# A nanobody against a TfoX N-terminal domain-containing protein

The target is a TfoX N-terminal domain-containing protein from Flavobacteriaceae.

Target sequence: MKVTEGFLAYVLDQLAQWEGVYTQKMFGGVGLFYEGLMFGLVYNDSVALKVDLSNQSKYIAAGEAPITVFKTNTPLPSYYTVPGSVFENASDFVSWAKESYQIQVQKL

Starting nanobody, numbered sequentially along the chain: EVQLVESGGGLVQPGGSLTLSCAASGFTFSSLLMAWYRQAPGKKRELVAGISDSGDTEYMDSVKGRFTISRDNAKNSVYLQMNSLRAEDTAVYYCATFDPDGSSPALPSGMLWGQGTLVTVSS

Here is the predicted structure of the unmutated complex.
Amino acid sequence: MKVTEGFLAYVLDQLAQWEGVYTQKMFGGVGLFYEGLMFGLVYNDSVALKVDLSNQSKYIAAGEAPITVFKTNTPLPSYYTVPGSVFENASDFVSWAKESYQIQVQKL
Amino acid sequence: EVQLVESGGGLVQPGGSLTLSCAASGFTFSSLLMAWYRQAPGKKRELVAGISDSGDTEYMDSVKGRFTISRDNAKNSVYLQMNSLRAEDTAVYYCATFDPDGSSPALPSGMLWGQGTLVTVSS
């Protein structure tokens, strides 16, 4: 797997105030889920969150881009890596993660 | 109807082989990530093997060298060739597809599971 247990544990610690987040191993990475909807993913010791037009501009302004996955470095156009300053602040990270969850809810 | 249908499970002796098949209907999976998972009674569902749209593969350590995942995009199918089967391989095997980018309207939650096929390895 391309995700270290230590990094994954840190990601889950940063999300700990949001009760009910769970993970599912996926090909090469780990999906981040809440109530049956994938809102983020962890790959190559990077964390990414679901993005659409409602939240994209702050990721771009921070210099973030679609996460790349697999040996071919394939971009996932709607999952952007999270800025370090956001990721290191659990309240901010949870806030951004909940926005990403709501994007998936609205697709229902 | 959008669905994944597994087939090929059954009873087999240790050391034997089985080929599992998973056919997609109601959607095209050629751009999607496909995987096989398994769940034994009382255990967590675990990722067995995965294959990307470009053909990159990954396997859990305990099945490397024994199992081979492949895909046939023209037939909208993914396969798991299981050789040198052991008692610990006994489980319900599930096919899954992932659309983490949300590009497929057929998979609004980003993920679709099959119903599963039982593999029993027993003398």

Every structure and every effect on binding described here is computed, not measured, with outcomes reflecting how a structure prediction model rates the interface.

## CDR3 position 101 and the neighbouring binding face

Design 1 makes two swaps in the starting nanobody, E58->F in CDR2 and D101->L in CDR3, and is far inferior by the score. Originally, binder E58 lies against target F27 and hydrogen-bonds to the backbone of target G28, while binder D101 meets target P77 and hydrogen-bonds with target K50 and S78. Hydrophobic side chains cannot replace a carboxylate's bonds, which may matter, but the variant has no reliable placement to inspect.

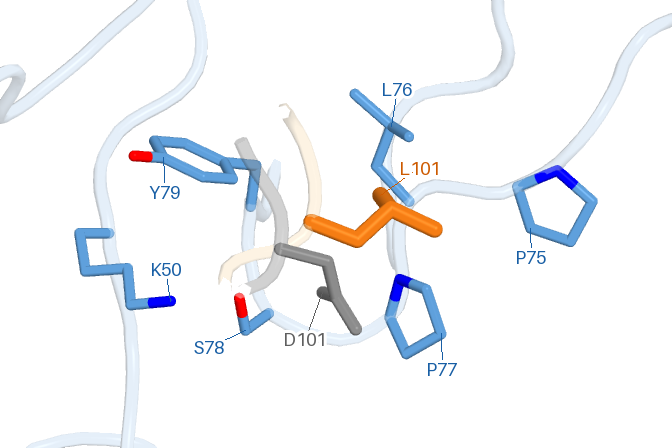
D101->L, laid onto the earlier pose, with the old side chain gray, the new one orange and target residues such as K50, P77 and S78 blue. Dashes in these pictures mark polar contacts in a single prediction; the text follows the consensus of the predictions, so the two can differ.

Design 2 pairs I51->V in CDR2 with F98->W in CDR3 and performs about as well as the start in silico. Binder position 51 only grazes target F27 with either side chain. The larger indole at binder position 98 keeps the contact with target M26 and also reaches M38 and L41. That wider coverage brings no net gain in this pairing, so neither swap is kept.

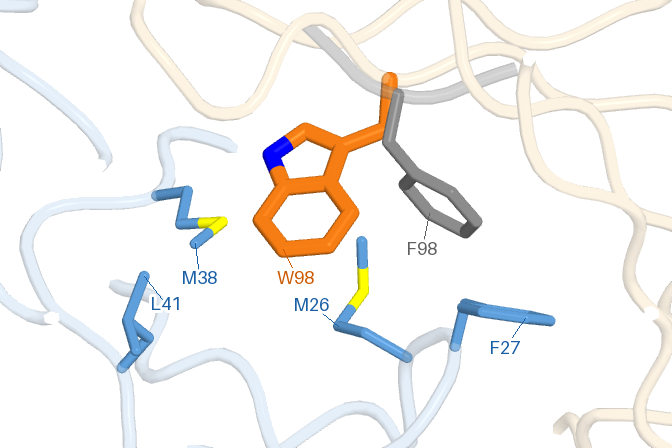
F98->W beside target M26, F27, M38 and L41.

Design 3 combines E58->L with D101->S, a pair expected to hurt binding greatly. The model cannot settle on a bound arrangement. Serine is polar but shorter than aspartate and uncharged, so it may not reproduce the bonds to target S78. The loss of the binder glutamate beside target F27 and G28 could equally be responsible.

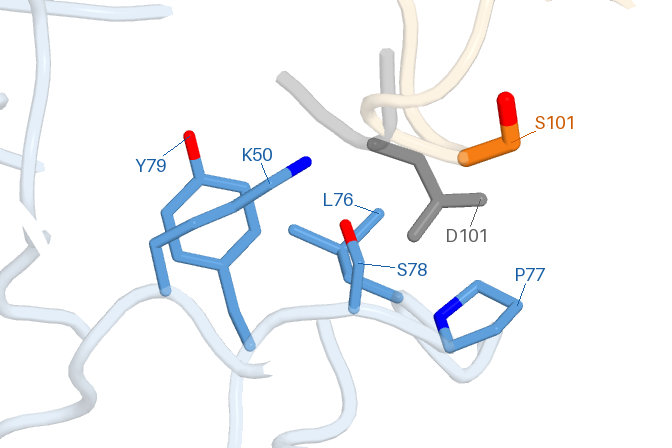
D101->S near target K50, P77 and S78.

Design 4, with D101->L and G102->Y, underperforms the start by a wide margin in silico. Its placement is too uncertain to assign new contacts. Leucine removes the side-chain bonding to target S78, and tyrosine replaces a glycine that just reaches target K50 and K107. The ring may crowd that spot or restrict the bend of CDR3.

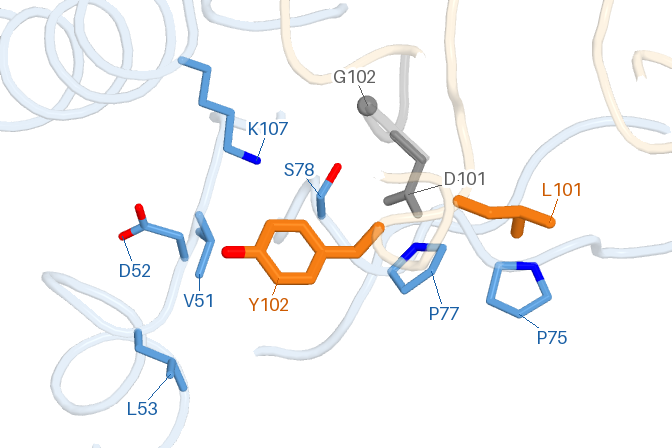
D101->L and G102->Y, with target residues including P77, S78 and K107.

Design 5 introduces L33->I in CDR1 along with D101->F and is level with the start by the score. Binder I33 covers target F27 and F70 as leucine does. Binder F101 gives up the aspartate's hydrogen bonds and rests on target T74 and P77. Those bonds thus appear dispensable in this setting, perhaps because ring packing compensates. The start remains the best design so far.

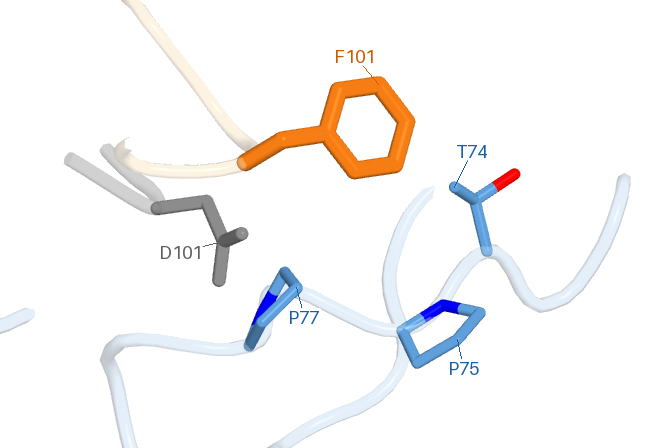
D101->F by target T74, P75 and P77, with the old binder laid onto the new pose.

## Around target M26, F27 and L76

Design 6 carries G50->L in CDR2 and P100->L in CDR3, and the score finds it greatly inferior. In the start, binder G50 sits at the edge of target F27 and binder P100 leans on target L76. No dependable complex emerges for the variant. Added bulk near F27 and the loss of proline's restraint on the loop are both plausible causes.

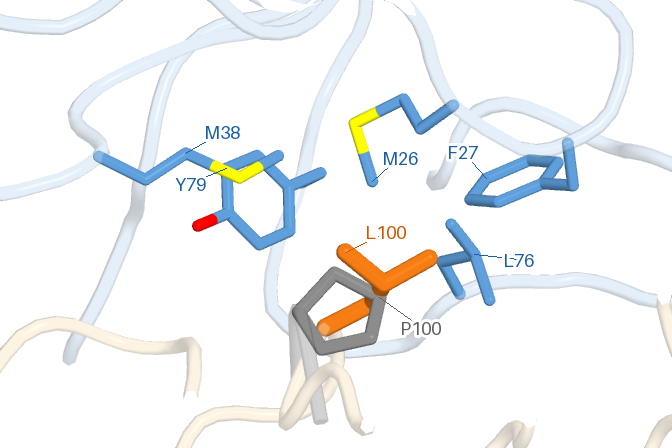
P100->L among target M26, F27, M38, L76 and Y79.

Design 7 joins L33->Y to F98->W and outperforms the start in silico. Binder Y33 retains target F27 and F70 and extends to L76. Binder W98 spans target M26 and M38 and hydrogen-bonds to the backbone of F27, something a phenylalanine side chain cannot do.

These gains seem to outweigh the loss of binder L47's contact with target M26, binder P100's with target L76, and binder E58's bond to target G28. Since tryptophan brings no gain in design 2, the tyrosine or the combination may be what counts. Both swaps are carried forward.

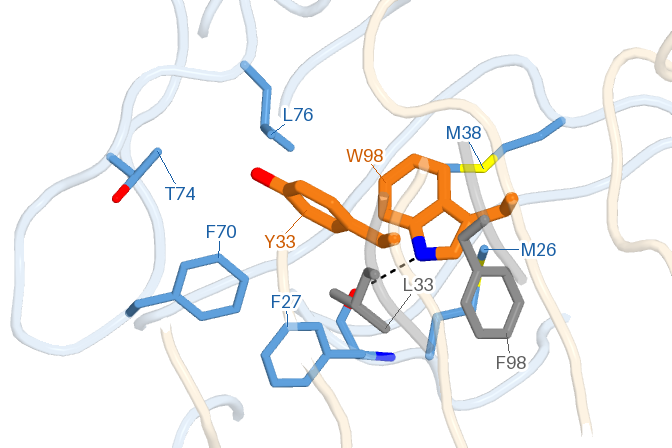
F98->W and L33->Y against target M26, F27, M38, F70 and L76.

Design 8 adds G50->M and P100->E to design 7, and the pair is expected to hurt severely. The model finds no convincing way to seat this binder. Methionine puts bulk where glycine skims target F27, while glutamate puts a charge where proline lightly meets target L76, S78 and Y79. As in design 6, the two positions cannot be judged separately.

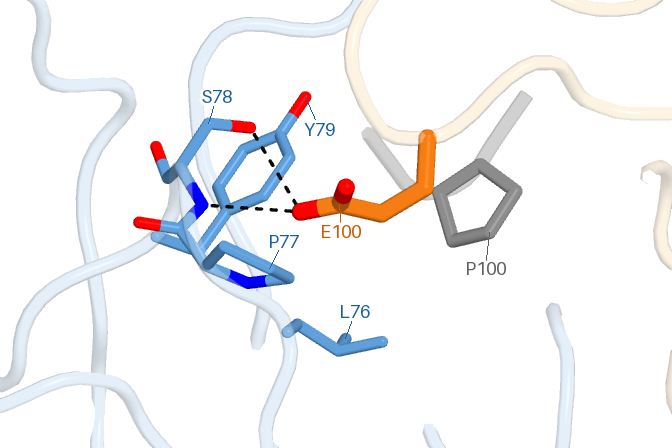
P100->E next to target L76, P77, S78 and Y79.

## The outer CDR3 loop and the CDR2 strand

Design 9 makes the CDR3 swaps S103->T and P105->T and is superior to design 7 by the score. Binder S103 makes only glancing contact with target K107, and neither P105 nor the new threonines engage the target consistently. Elsewhere, a hydrogen bond from binder D56 to target T72 disappears. The contacts do not explain the gain, but this becomes the best design so far.

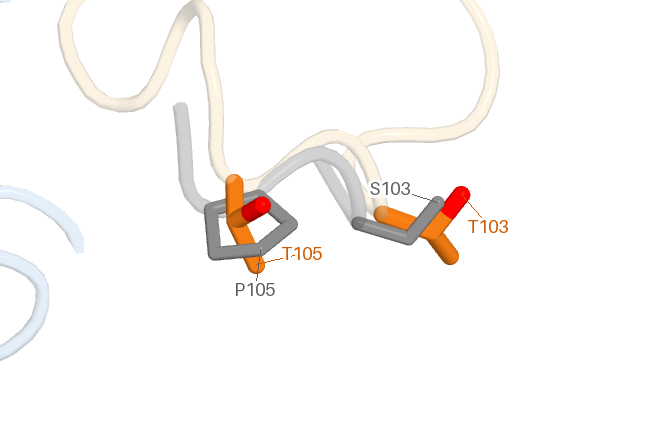
S103->T and P105->T, with no target residue near enough to draw.

Design 10, with G50->Y and Y59->M, strongly underperforms design 9 in silico. Binder Y50 presses on target F27 and G28, while binder position 59 stays out of the interface. Target F27 gains packing from binder A35 and W98 but loses its contact with E58 and its backbone bond to W98. Binder G102 also loses its backbone bond to target K107. The new ring may be wedging apart an existing fit.

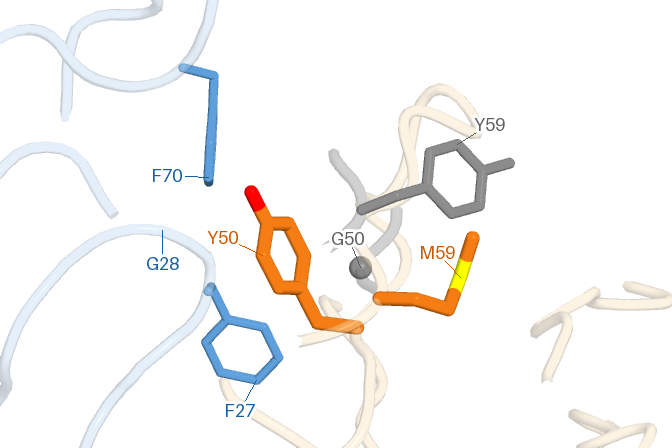
G50->Y and Y59->M, shown with target F27, G28 and F70.

## The target-facing side of CDR3

Design 11 brings together D101->F and S109->N and is inferior to design 9 by the score. Binder F101 lies on target T74 and P77 but lacks the backbone bond to S78. Binder N109 meets target L37 and Q104, without serine's main-chain pairing with target M38. The bonds from binder W98 to target F27 and binder G102 to target K107 also vanish, suggesting that the loop sits less well as a whole.

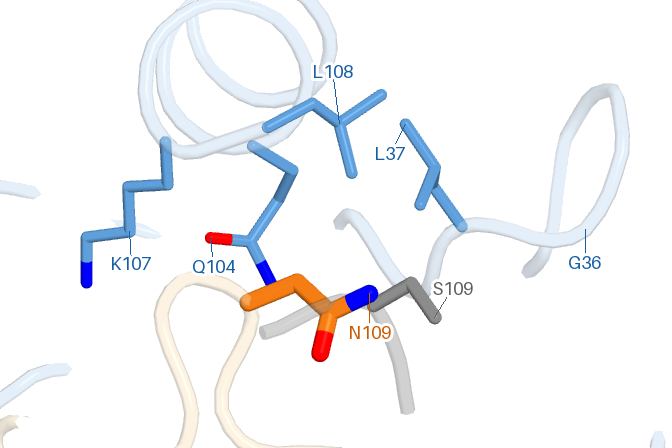
S109->N near target G36, L37, Q104 and K107.

Design 12 couples W98->F with D101->F, which is expected to hurt a great deal. Binder F98 still covers target M26 and M38 but has no ring NH to offer the backbone of F27. Binder F101 rests only on target T74, the nanobody shifts on the target, and binder G102 lets go of target K107. The drop exceeds that of design 11, which is consistent with a role for the indole without isolating it.

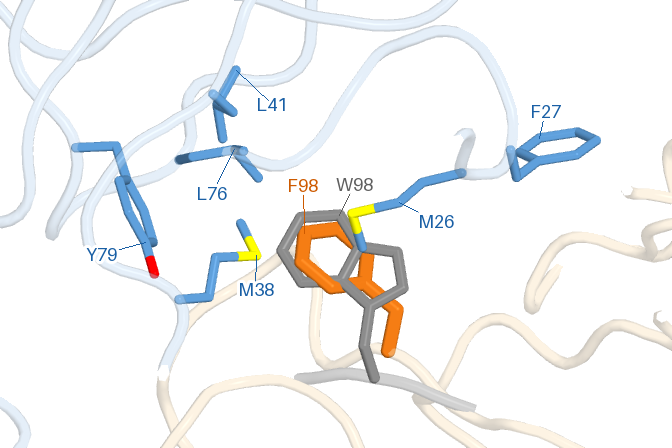
W98->F amid target residues including M26, F27, M38 and L41.

Design 13 contains P100->L and D101->F and proves far inferior to design 9 by the score. Both new side chains reach target L76, and the phenylalanine also meets T74. However, the bonds to target S78, F27 and K107 are gone, and binder W98 parts from target M38. Hydrophobic packing at this end of the loop seems a poor exchange for those anchors.

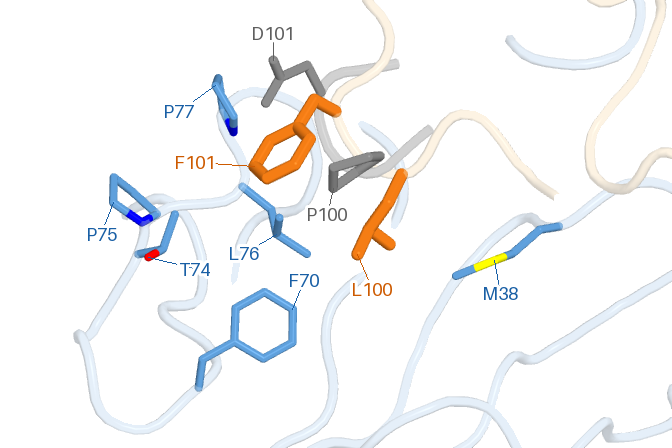
D101->F and P100->L, with target M38, T74, L76 and P77.

## The surface facing target F27 and F33

Design 14 applies Y33->L and A35->V in CDR1 and heavily underperforms design 9 in silico. Binder L33 still contacts target F27 and F70, whereas V35 loses alanine's light touch on F27. Binder E58 regains its bond to target G28, but CDR3 loses its bonds to target F27, S78 and K107. The tyrosine, the small alanine or both may help hold CDR3 in position.

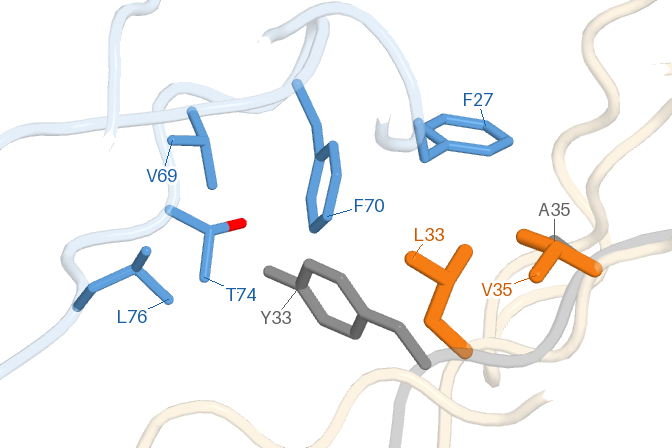
Y33->L and A35->V facing target F27, F70 and L76.

Design 15 makes the swaps I51->W and W98->Y, and the expected harm relative to design 9 is large. Even as tryptophan, binder position 51 hardly reaches target F27. Binder Y98 keeps target M26 and the bond to the F27 backbone but misses M38. The bond alone therefore seems insufficient: the indole's breadth may matter, or the bulk at position 51 may strain the nanobody's own fold.

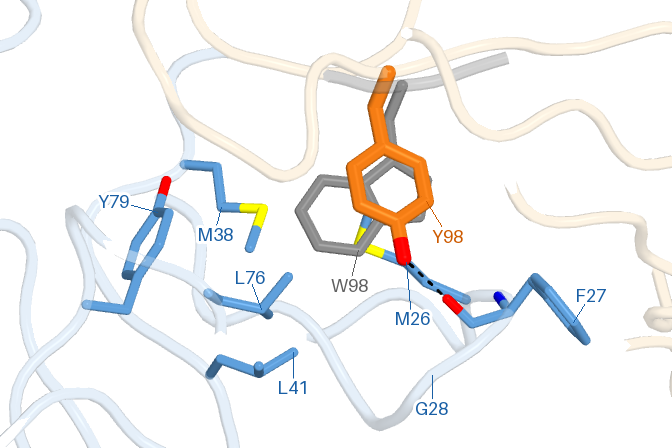
W98->Y alongside target M26, F27, G28 and M38.

Design 16 pairs F29->I in CDR1 with T57->Y in CDR2 and outperforms design 9 in silico. Binder position 29 has no lasting target contact before or after, and position 57 merely brushes target F27 in both forms. Binder M111 loses its contact with target Q24. Nothing in these contacts accounts for the improvement. Both swaps pass into the best design so far.

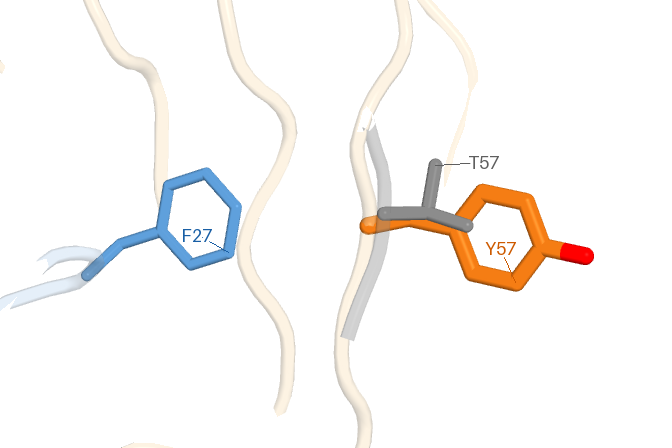
T57->Y beside target F27.

Design 17 adds D101->G and M111->F and is inferior to design 16 by the score. Binder F111 covers target M26 and F33 just as methionine does. Binder G101 only skims target P77 and S78, without the backbone bond to S78. Binder P108 gains a contact with target L108, while binder S109 loses one with target Q104. Glycine's flexibility may loosen the loop, although the phenylalanine could share responsibility.

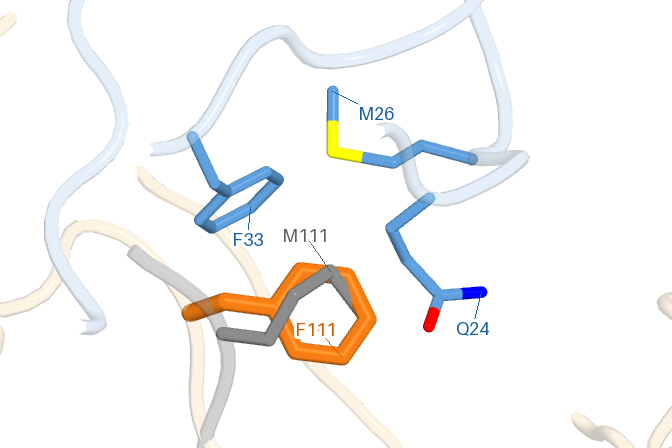
M111->F against target Q24, M26 and F33.

## The interface as a whole

Design 16 is the best overall and is far superior to the start by the score. It carries F29->I, L33->Y, T57->Y, F98->W, S103->T and P105->T, and its interface is predicted with confidence.

Final sequence: EVQLVESGGGLVQPGGSLTLSCAASGFTISSLYMAWYRQAPGKKRELVAGISDSGDYEYMDSVKGRFTISRDNAKNSVYLQMNSLRAEDTAVYYCATWDPDGTSTALPSGMLWGQGTLVTVSS

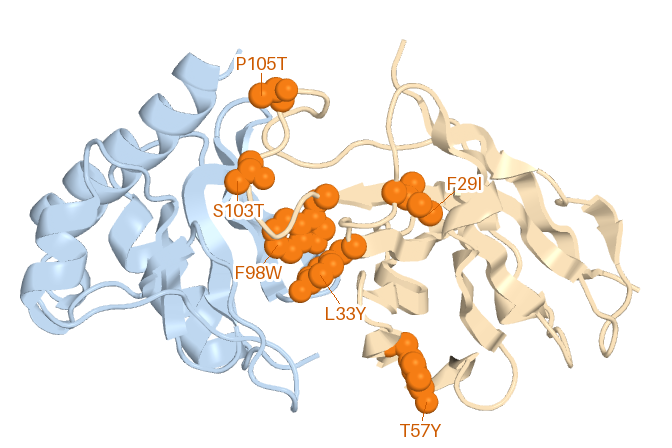
The whole final complex, with the target pale blue, the binder pale orange and side chains that differ from the start as orange spheres.

The predictions favor broad aromatic side chains over the target's hydrophobic patch: binder Y33 on target F27, F70 and L76, together with binder W98 on target M26 and M38, bonded to the F27 backbone. Binder S52, D56 and E58 border target F27 and F70, and binder M111 supplies a hydrophobic contact with target M26 and F33. From the framework, Y37 bonds to the backbone of target K25 and W113 rests on target Q24.

They also favor a CDR3 held by its own backbone, with binder D101 bonding to target S78, G102 to target K50 and K107, and S109 to target M38. Keeping these small or polar residues is the safer choice, although phenylalanine at 101 is tolerated in one early pairing. Binder I29, Y57, T103 and T105 accompany predicted gains, but they arrive in pairs and have no clear contact role.

The computed outcomes argue against bulk at binder G50, replacing P100, hydrophobic residues in place of E58, and shrinking Y33 or W98, with the caveat that each is tested only alongside another swap. Above all, they disfavor extra hydrophobic contact that comes at the cost of the hydrogen bonds anchoring CDR3.